# Design review: a nanobody against NADH:ubiquinone oxidoreductase

The target was a 109-residue sequence from a Hyphomicrobiales NADH:ubiquinone oxidoreductase, possibly a single domain of the protein.

Target sequence: MIKAAPAAEPAASAVAESKPQLLTAARGGKGDDLELIWGVGPKLGRMLNEMGVWHFDQVAAWTPAELAWVDARLTGFKGRAVRDDWISQAKKLATGWRPESKLGDKPAN

Starting nanobody (VHH, 115 residues): QVQLVESGGALVQPGGSLRLSCAASGFTISNYILRWYRQAPGKEREWVAGMLVYLGLTSYEDSVKGRFTISRDDARNTVYLQMNSLKPEDTAVYYCNVYGSRDYWGQGTQVTVSS

The two are predicted to dock like this:
Amino acid sequence: MIKAAPAAEPAASAVAESKPQLLTAARGGKGDDLELIWGVGPKLGRMLNEMGVWHFDQVAAWTPAELAWVDARLTGFKGRAVRDDWISQAKKLATGWRPESKLGDKPAN
Amino acid sequence: QVQLVESGGALVQPGGSLRLSCAASGFTISNYILRWYRQAPGKEREWVAGMLVYLGLTSYEDSVKGRFTISRDDARNTVYLQMNSLKPEDTAVYYCNVYGSRDYWGQGTQVTVSS
């Protein structure tokens, strides 16, 4: 019985990443309000814009590898996009759905 | 030239059904986010339903969920809103919106639900 260790085993210790579609500027000159994604504050929103994420539909379209690519670049906020399930939130927001939060700032638990 | 043509608005009785259409020309709807909004007299325009065409995602405002269905016909470059179990509260001008690199609006179609 021969133990086979693939030469690509070091890649298995890293999360597969794929660069998502990024935009140099918001479409139509106006980005979506990314802070509507629960867990995204002003600093995170600016970081997303700076890397080229402006619209909910960009986030909604992420594959797991694309999510990993973005998450690795959220200095100080790594893990947040997975924990708060940004993709699922963005899918609803991208259709035009909006949370009813006019009376408070607390998200549904 | 880009054009959105809404149709299908009518006077119907409560419990009735209507199908609204929004035919697009000058662009392909599959590249855009498709939405329906409505505005009742004296109220702000409110979102009703949306479709992210290239991902096949749909979402609905809570008061219409289960009664309204957004759909599309890619061959006709048209988006639809099927409205069932209509209530007087659904009375409004309904607007088709195409959102993406541009933000296009139709002129609206009147839906009136009254006995």

The starting site spanned two helical patches of the target, Asp57 to Ala61 and Lys91 to Thr95, along with the loop at Gly96 and Trp97 and an outlying contact at Asp32. Residues are numbered sequentially along each chain, not by an antibody scheme. All structures and binding effects described here were computed, and none was measured. Each variant carried one new mutation and was compared with the working design, the best one up to that point.

## Around target Thr95 and Gly96

In a word, the prediction for R35L was worse, and by a large margin. The binder's Arg35, in CDR1, had rested against target Gly96, close to the like charge of target Arg98. Leucine removed that possible repulsion, but the variant could not be placed on the target with confidence. The arginine's reach or polar tip probably mattered more than the charge penalty, and it was kept.

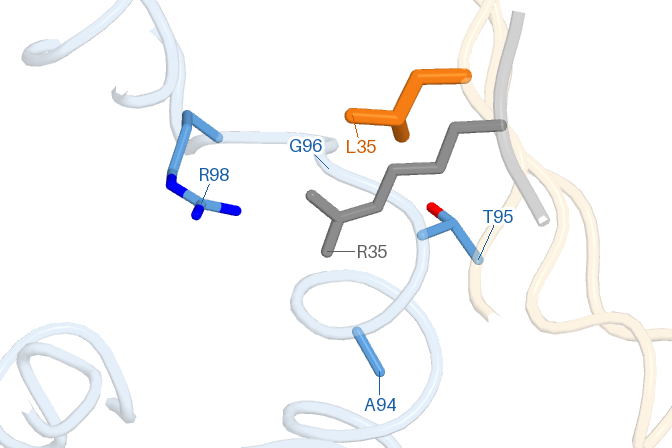
R35L is shown near target Ala94, Thr95, Gly96 and Arg98, with the old side chain gray, the new one orange and target residues blue. These views use one predicted model apiece and draw its polar contacts as dashes; the text goes by what most predictions agree on, which may be fewer bonds.

The status of G50K was a predicted affinity greatly diminished from that of the working design. The binder's Gly50, in CDR2, had only grazed target Thr95, and with lysine there no reliable complex emerged. A long, charged side chain may have had no room where glycine let the surfaces approach. Glycine stayed.

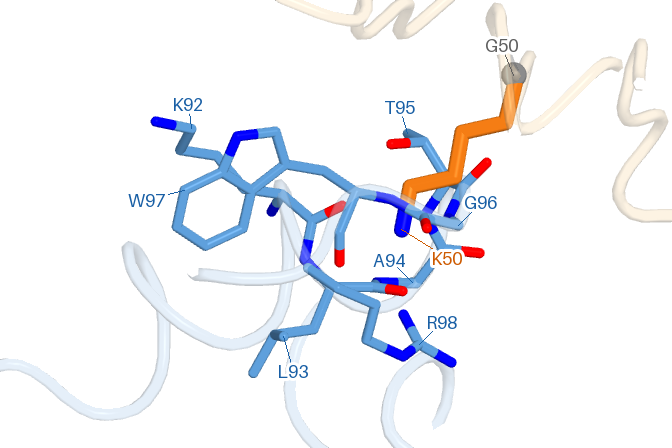
G50K is laid onto the earlier design's pose beside target residues Lys92 through Arg98.

## CDR3 and target Arg27

S101D was evaluated next, and it gave a binder predicted to be tighter than the working design. In CDR3, Ser101 had made only glancing contact with target Arg27 and Gly28. Aspartate settled against Arg27, and the binder's pose shifted. A negative charge plausibly suited that basic neighbor, although no salt bridge was seen and the shift may have contributed. S101D was carried forward.

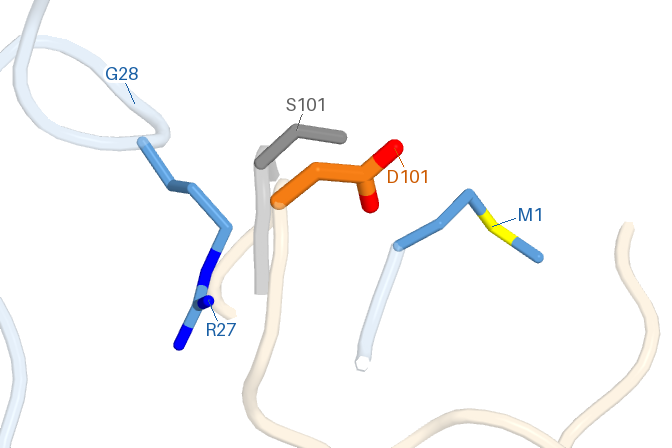
S101D is shown with target Met1, Arg27 and Gly28.

## CDR2 along the Lys91 helix

With L55D, the modelled complex seemed more tightly bound. The binder's Leu55 had lain against target Ala60 and Ala61, whereas aspartate formed a salt bridge with target Lys91, and the pose moved again. Binder Leu52 gained contact with Lys91 and Thr95, and binder Tyr99 exchanged its hydrogen bond to Asp32 for one to Arg27. Binder Arg35 left both Gly96 and the like-charged Arg98. The new charge pair was a likely contributor, but its effect could not be separated from this rearrangement. L55D joined the working design.

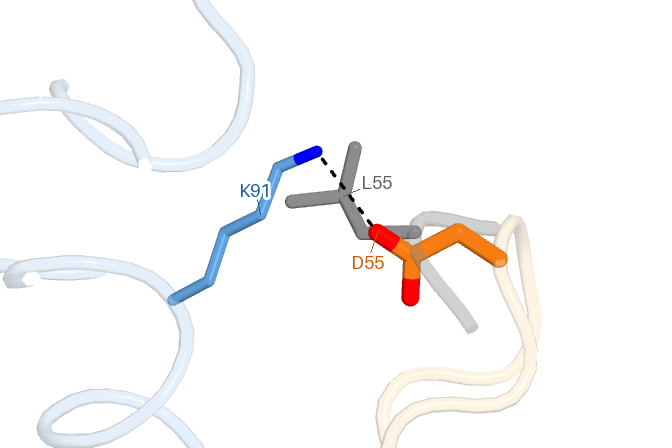
L55D is shown with target Lys91, the old binder laid onto the new pose.

In the S59Y variant, predicted recognition of the target was about equal to that of the working design. Ser59 in CDR2 had touched target Thr95 and hydrogen-bonded to it. Tyrosine lay against both Lys92 and Thr95 but gave up the hydrogen bond, and binder Leu57 lost contact with target Lys91. Gains and losses apparently cancelled, so serine stayed.

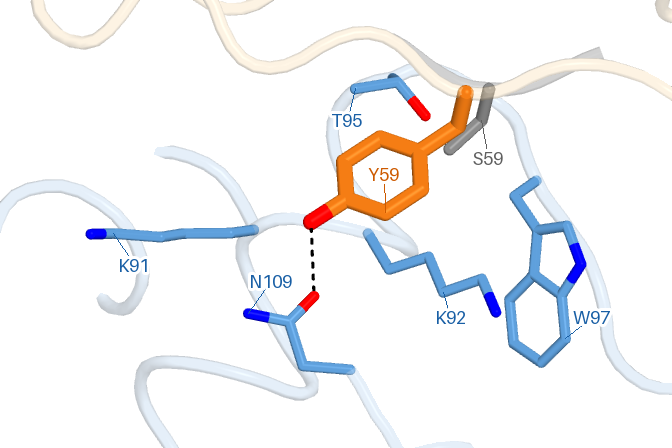
S59Y is shown with target Lys91, Lys92, Thr95, Trp97 and Asn109.

## Around target Asp57 and Ala94

For the Y99N variant, predicted affinity fell relative to the working design. Tyr99 in CDR3 had hydrogen-bonded to target Arg27 while resting on Asp57. Asparagine lost the bond and scarcely reached Asp57, and a new contact between binder Leu52 and target Ala94 did not compensate. Although also polar, asparagine was probably too short to span the two partners. Tyrosine was kept.

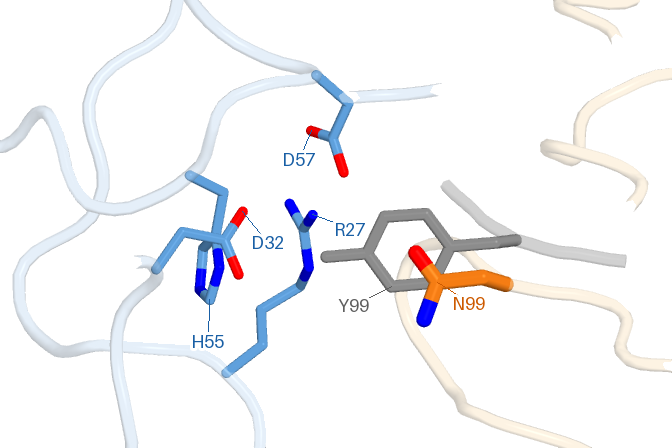
Y99N is shown with target Arg27, Asp32, His55 and Asp57.

The one-word forecast for L52W was better. Leu52 in CDR2 had contacted target Lys91 and Thr95. Tryptophan reached across both helical patches, touching Asp57, Ala60, Ala61, Lys91 and Ala94, while binder Ser59 lost its packing against Thr95 but kept its hydrogen bond. The small alanines and the hydrocarbon stem of the lysine likely offered a good bed for a broad, flat ring. L52W was carried forward, so the working design now held S101D+L55D+L52W.

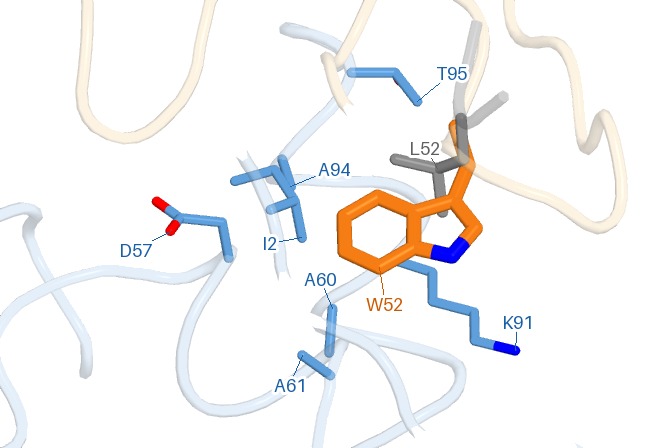
L52W is shown with target Ile2, Asp57, Ala60, Ala61, Lys91, Ala94 and Thr95.

The status of I33L was a diminished predicted affinity. By this stage Ile33 in CDR1 sat between target Ala94 and Ile2, near the target's N-terminus. Leucine kept only the Ala94 contact. Since the two side chains are equal in size and similarly hydrophobic, the position of the branch seems to have mattered. Isoleucine stayed.

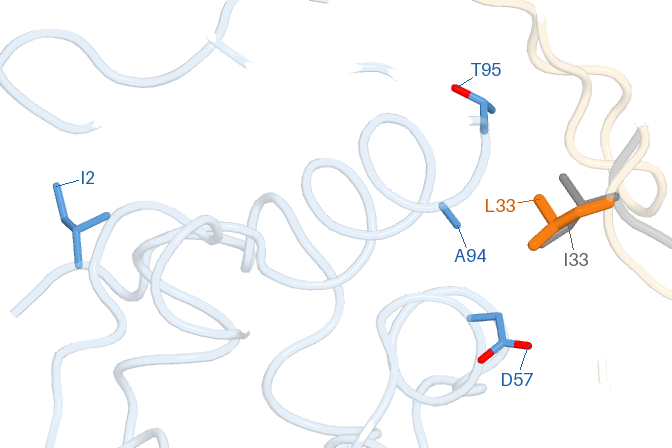
I33L is shown with target Ile2, Asp57, Ala94 and Thr95.

## The flanks of the Thr95 patch

When S59R was evaluated, the resulting binder was predicted to be far looser than the working design. The binder's Ser59 had supplied a hydrogen bond to target Thr95, and the arginine variant yielded no trustworthy pose. Tyrosine had been tolerated here, albeit before L52W, so bulk alone was a weak explanation. A positive charge near target Lys92 was a more plausible one. Serine was retained.

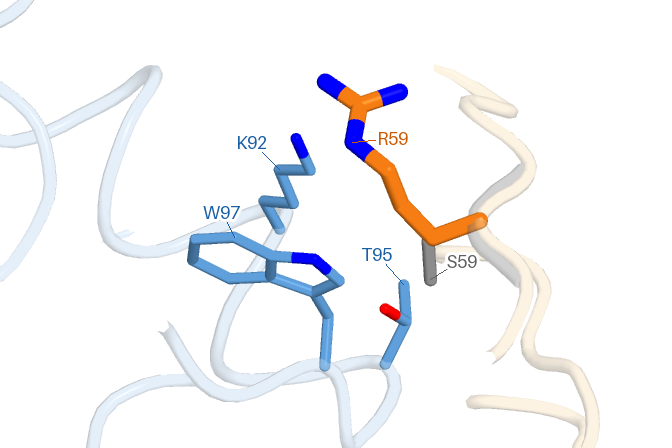
S59R is laid onto the earlier design's pose near target Lys92, Thr95 and Trp97.

With I33Y, the complex seemed much more loosely bound in the prediction. The binder's Ile33 had linked target Ile2 and Ala94, and with tyrosine the binding arrangement became too uncertain to read. The larger ring may have crowded the helical surface. Together with I33L, this suggested a space closely matched to isoleucine, which was kept.

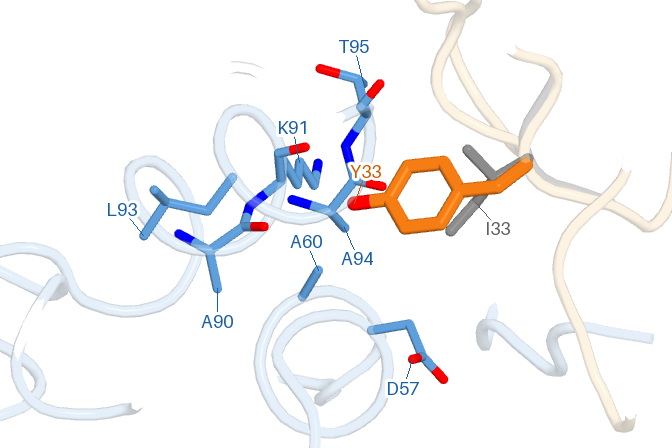
I33Y is laid onto the earlier design's pose with target Asp57, Ala60, Ala90, Lys91, Leu93, Ala94 and Thr95.

## The target's N-terminal segment

In the Y32R variant, predicted recognition was poorer than in the working design. Tyr32 in CDR1 had lain against target Met1 and hydrogen-bonded to its backbone. Arginine held no lasting contact with the target. It can donate hydrogen bonds, but its flexible, charged chain was probably a poor substitute for an aromatic face beside methionine. The mutation was dropped.

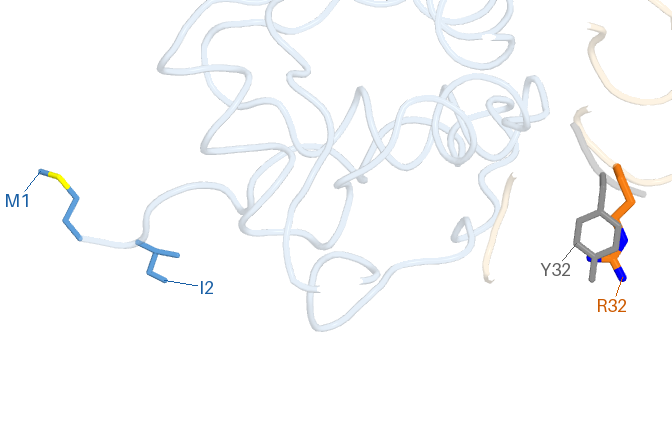
Y32R is shown with target Met1 and Ile2.

For the N31Y variant, predicted affinity stayed roughly level. At this CDR1 position, both asparagine and tyrosine touched target Met1 and made a backbone-to-backbone hydrogen bond with Ile2. That bond needs no particular side chain, which may explain the tolerance. The working design kept asparagine.

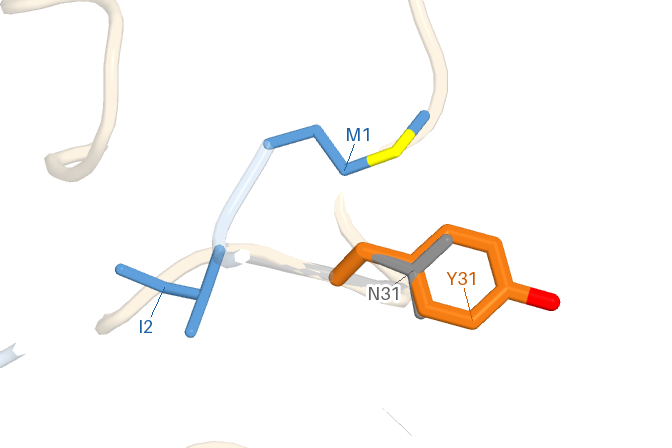
N31Y is shown with target Met1 and Ile2.

Summed up in a word, Y54V was predicted to be worse. Tyr54 in CDR2, which had begun with a hydrogen bond to target Asp57, now bonded to the backbone of Ile2 and rested against Ala4. Valine, short and without a hydroxyl, kept no stable contact. Binder Tyr99 gained packing against Asp57, but this evidently did not offset the loss. Tyr54 stayed.

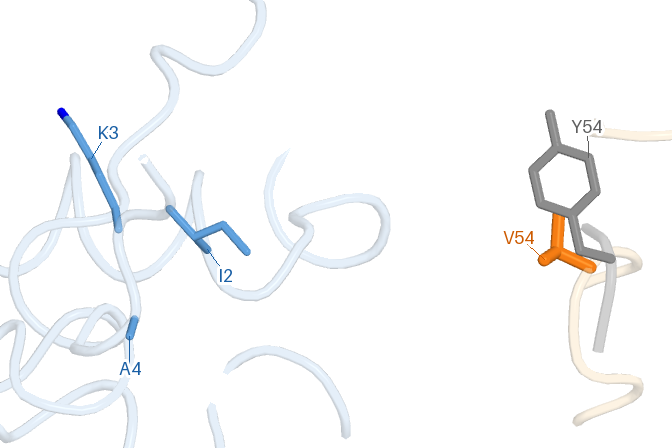
Y54V is shown with target Ile2, Lys3 and Ala4.

## CDR2 and the two helical patches

The status of W52A was a lower predicted affinity than the working design's. The binder's Trp52 had covered target Asp57, Ala60, Ala61, Lys91 and Ala94, whereas alanine only brushed Lys91 and Thr95. Binder Leu57 picked up a contact with target Lys92, to little apparent benefit. With both leucine and alanine falling short of tryptophan, broad coverage looked like the useful property. Tryptophan was kept.

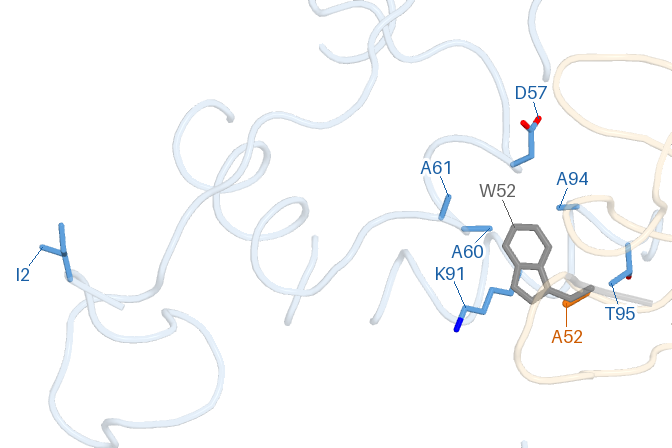
W52A is shown with target Ile2, Asp57, Ala60, Ala61, Lys91, Ala94 and Thr95.

M51L, on evaluation, gave a binder expected to be looser than the working design. Methionine and leucine at this CDR2 position each made only marginal contact with target Thr95, and binder Ile33 gained a contact with target Asp57. The contacts did not explain the decline, though an effect on the loop's own shape was possible. Methionine stayed.

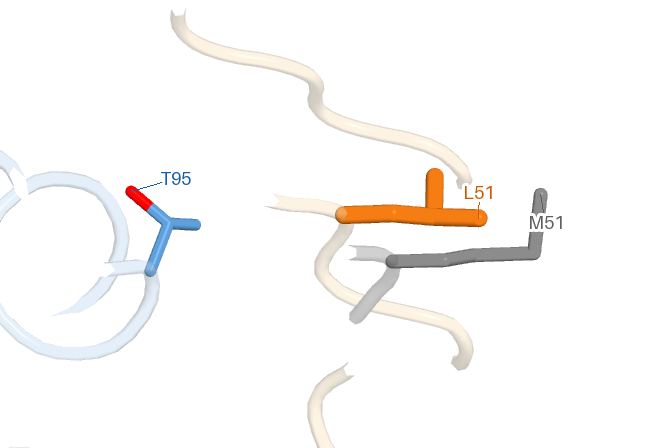
M51L is shown with target Thr95.

## The loops around target Met1

With R102I, the modelled complex seemed about as tightly bound as before. Arg102 in CDR3 had only skimmed target Met1, and isoleucine made no consistent contact. Exchanging a charged side chain for a hydrophobic one to so little effect suggested a peripheral position. The mutation was not adopted.

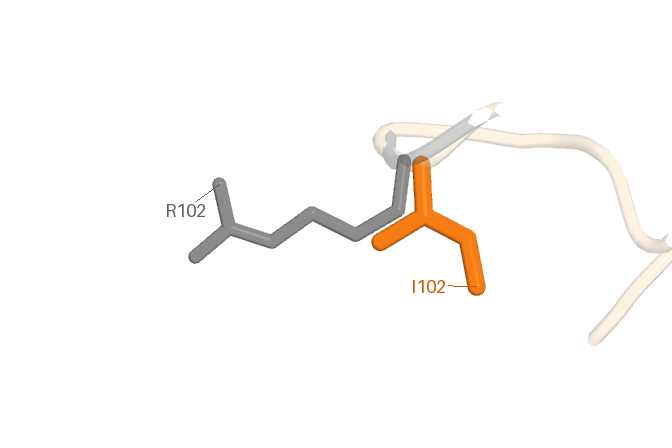
R102I is shown with no target residue close enough to be drawn.

In the Y32N variant, computed recognition of the target was poorer than in the working design. Asparagine lost both the packing of binder Tyr32 against target Met1 and the hydrogen bond to its backbone, leaving no persistent contact. As with arginine, hydrogen-bonding ability alone was not enough, which pointed to the ring's shape and reach. Tyrosine was kept.

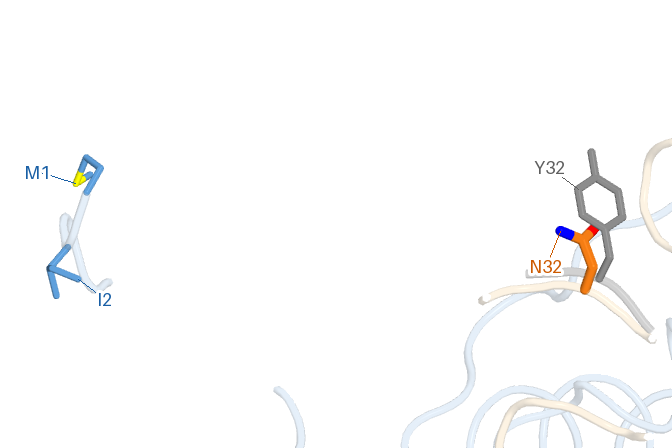
Y32N is shown with target Met1 and Ile2.

## The final design

The best design was S101D+L55D+L52W. It was predicted to bind far better than the starting nanobody, and its interface was modelled with confidence.

Final sequence: QVQLVESGGALVQPGGSLRLSCAASGFTISNYILRWYRQAPGKEREWVAGMWVYDGLTSYEDSVKGRFTISRDDARNTVYLQMNSLKPEDTAVYYCNVYGDRDYWGQGTQVTVSS

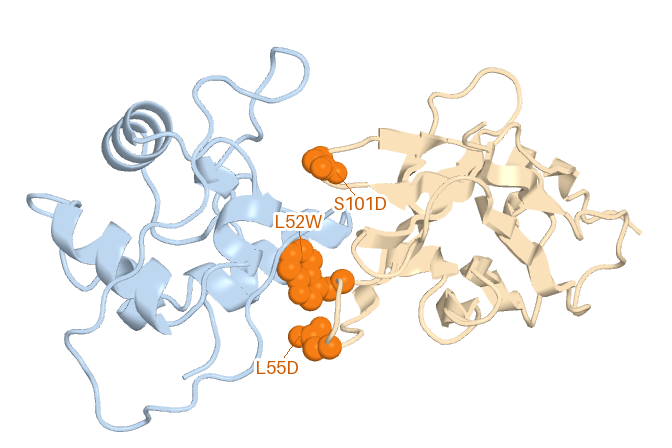
The whole final complex is shown with the target pale blue, the binder pale orange and the side chains that differ from the start as orange spheres.

## What this target wants from a binder

On the helical surface, the predictions favored a broad aromatic residue at binder position 52, covering target Asp57, Ala60, Ala61, Lys91 and Ala94, and an aspartate at 55 paired with Lys91. Around target Thr95 they favored keeping Gly50, Met51 and Arg35, the last of which ended up hydrogen-bonded to the Ala94 backbone. Position 59 accepted serine or tyrosine. Framework Trp47 contacted target Thr95, Gly96 and Trp97 in both the starting and final models, but was never varied.

At the target's N-terminus, the predictions favored tyrosines at binder positions 32 and 54, each combining packing with a hydrogen bond to the target backbone, and isoleucine at 33 between Ile2 and Ala94. In CDR3 they favored Tyr99, bonded to target Arg27, and Asp101, which in the final model touched Met1 and bonded to its backbone. Positions 31 and 102 each tolerated the one substitution tried.

The largest predicted losses came from long, positively charged side chains at 50 or 59, tyrosine at 33, and leucine in place of Arg35. Smaller side chains in place of the aromatic residues at 32, 52, 54 and 99 were also disfavored, as were arginine at 32 and leucine at 33 or 51.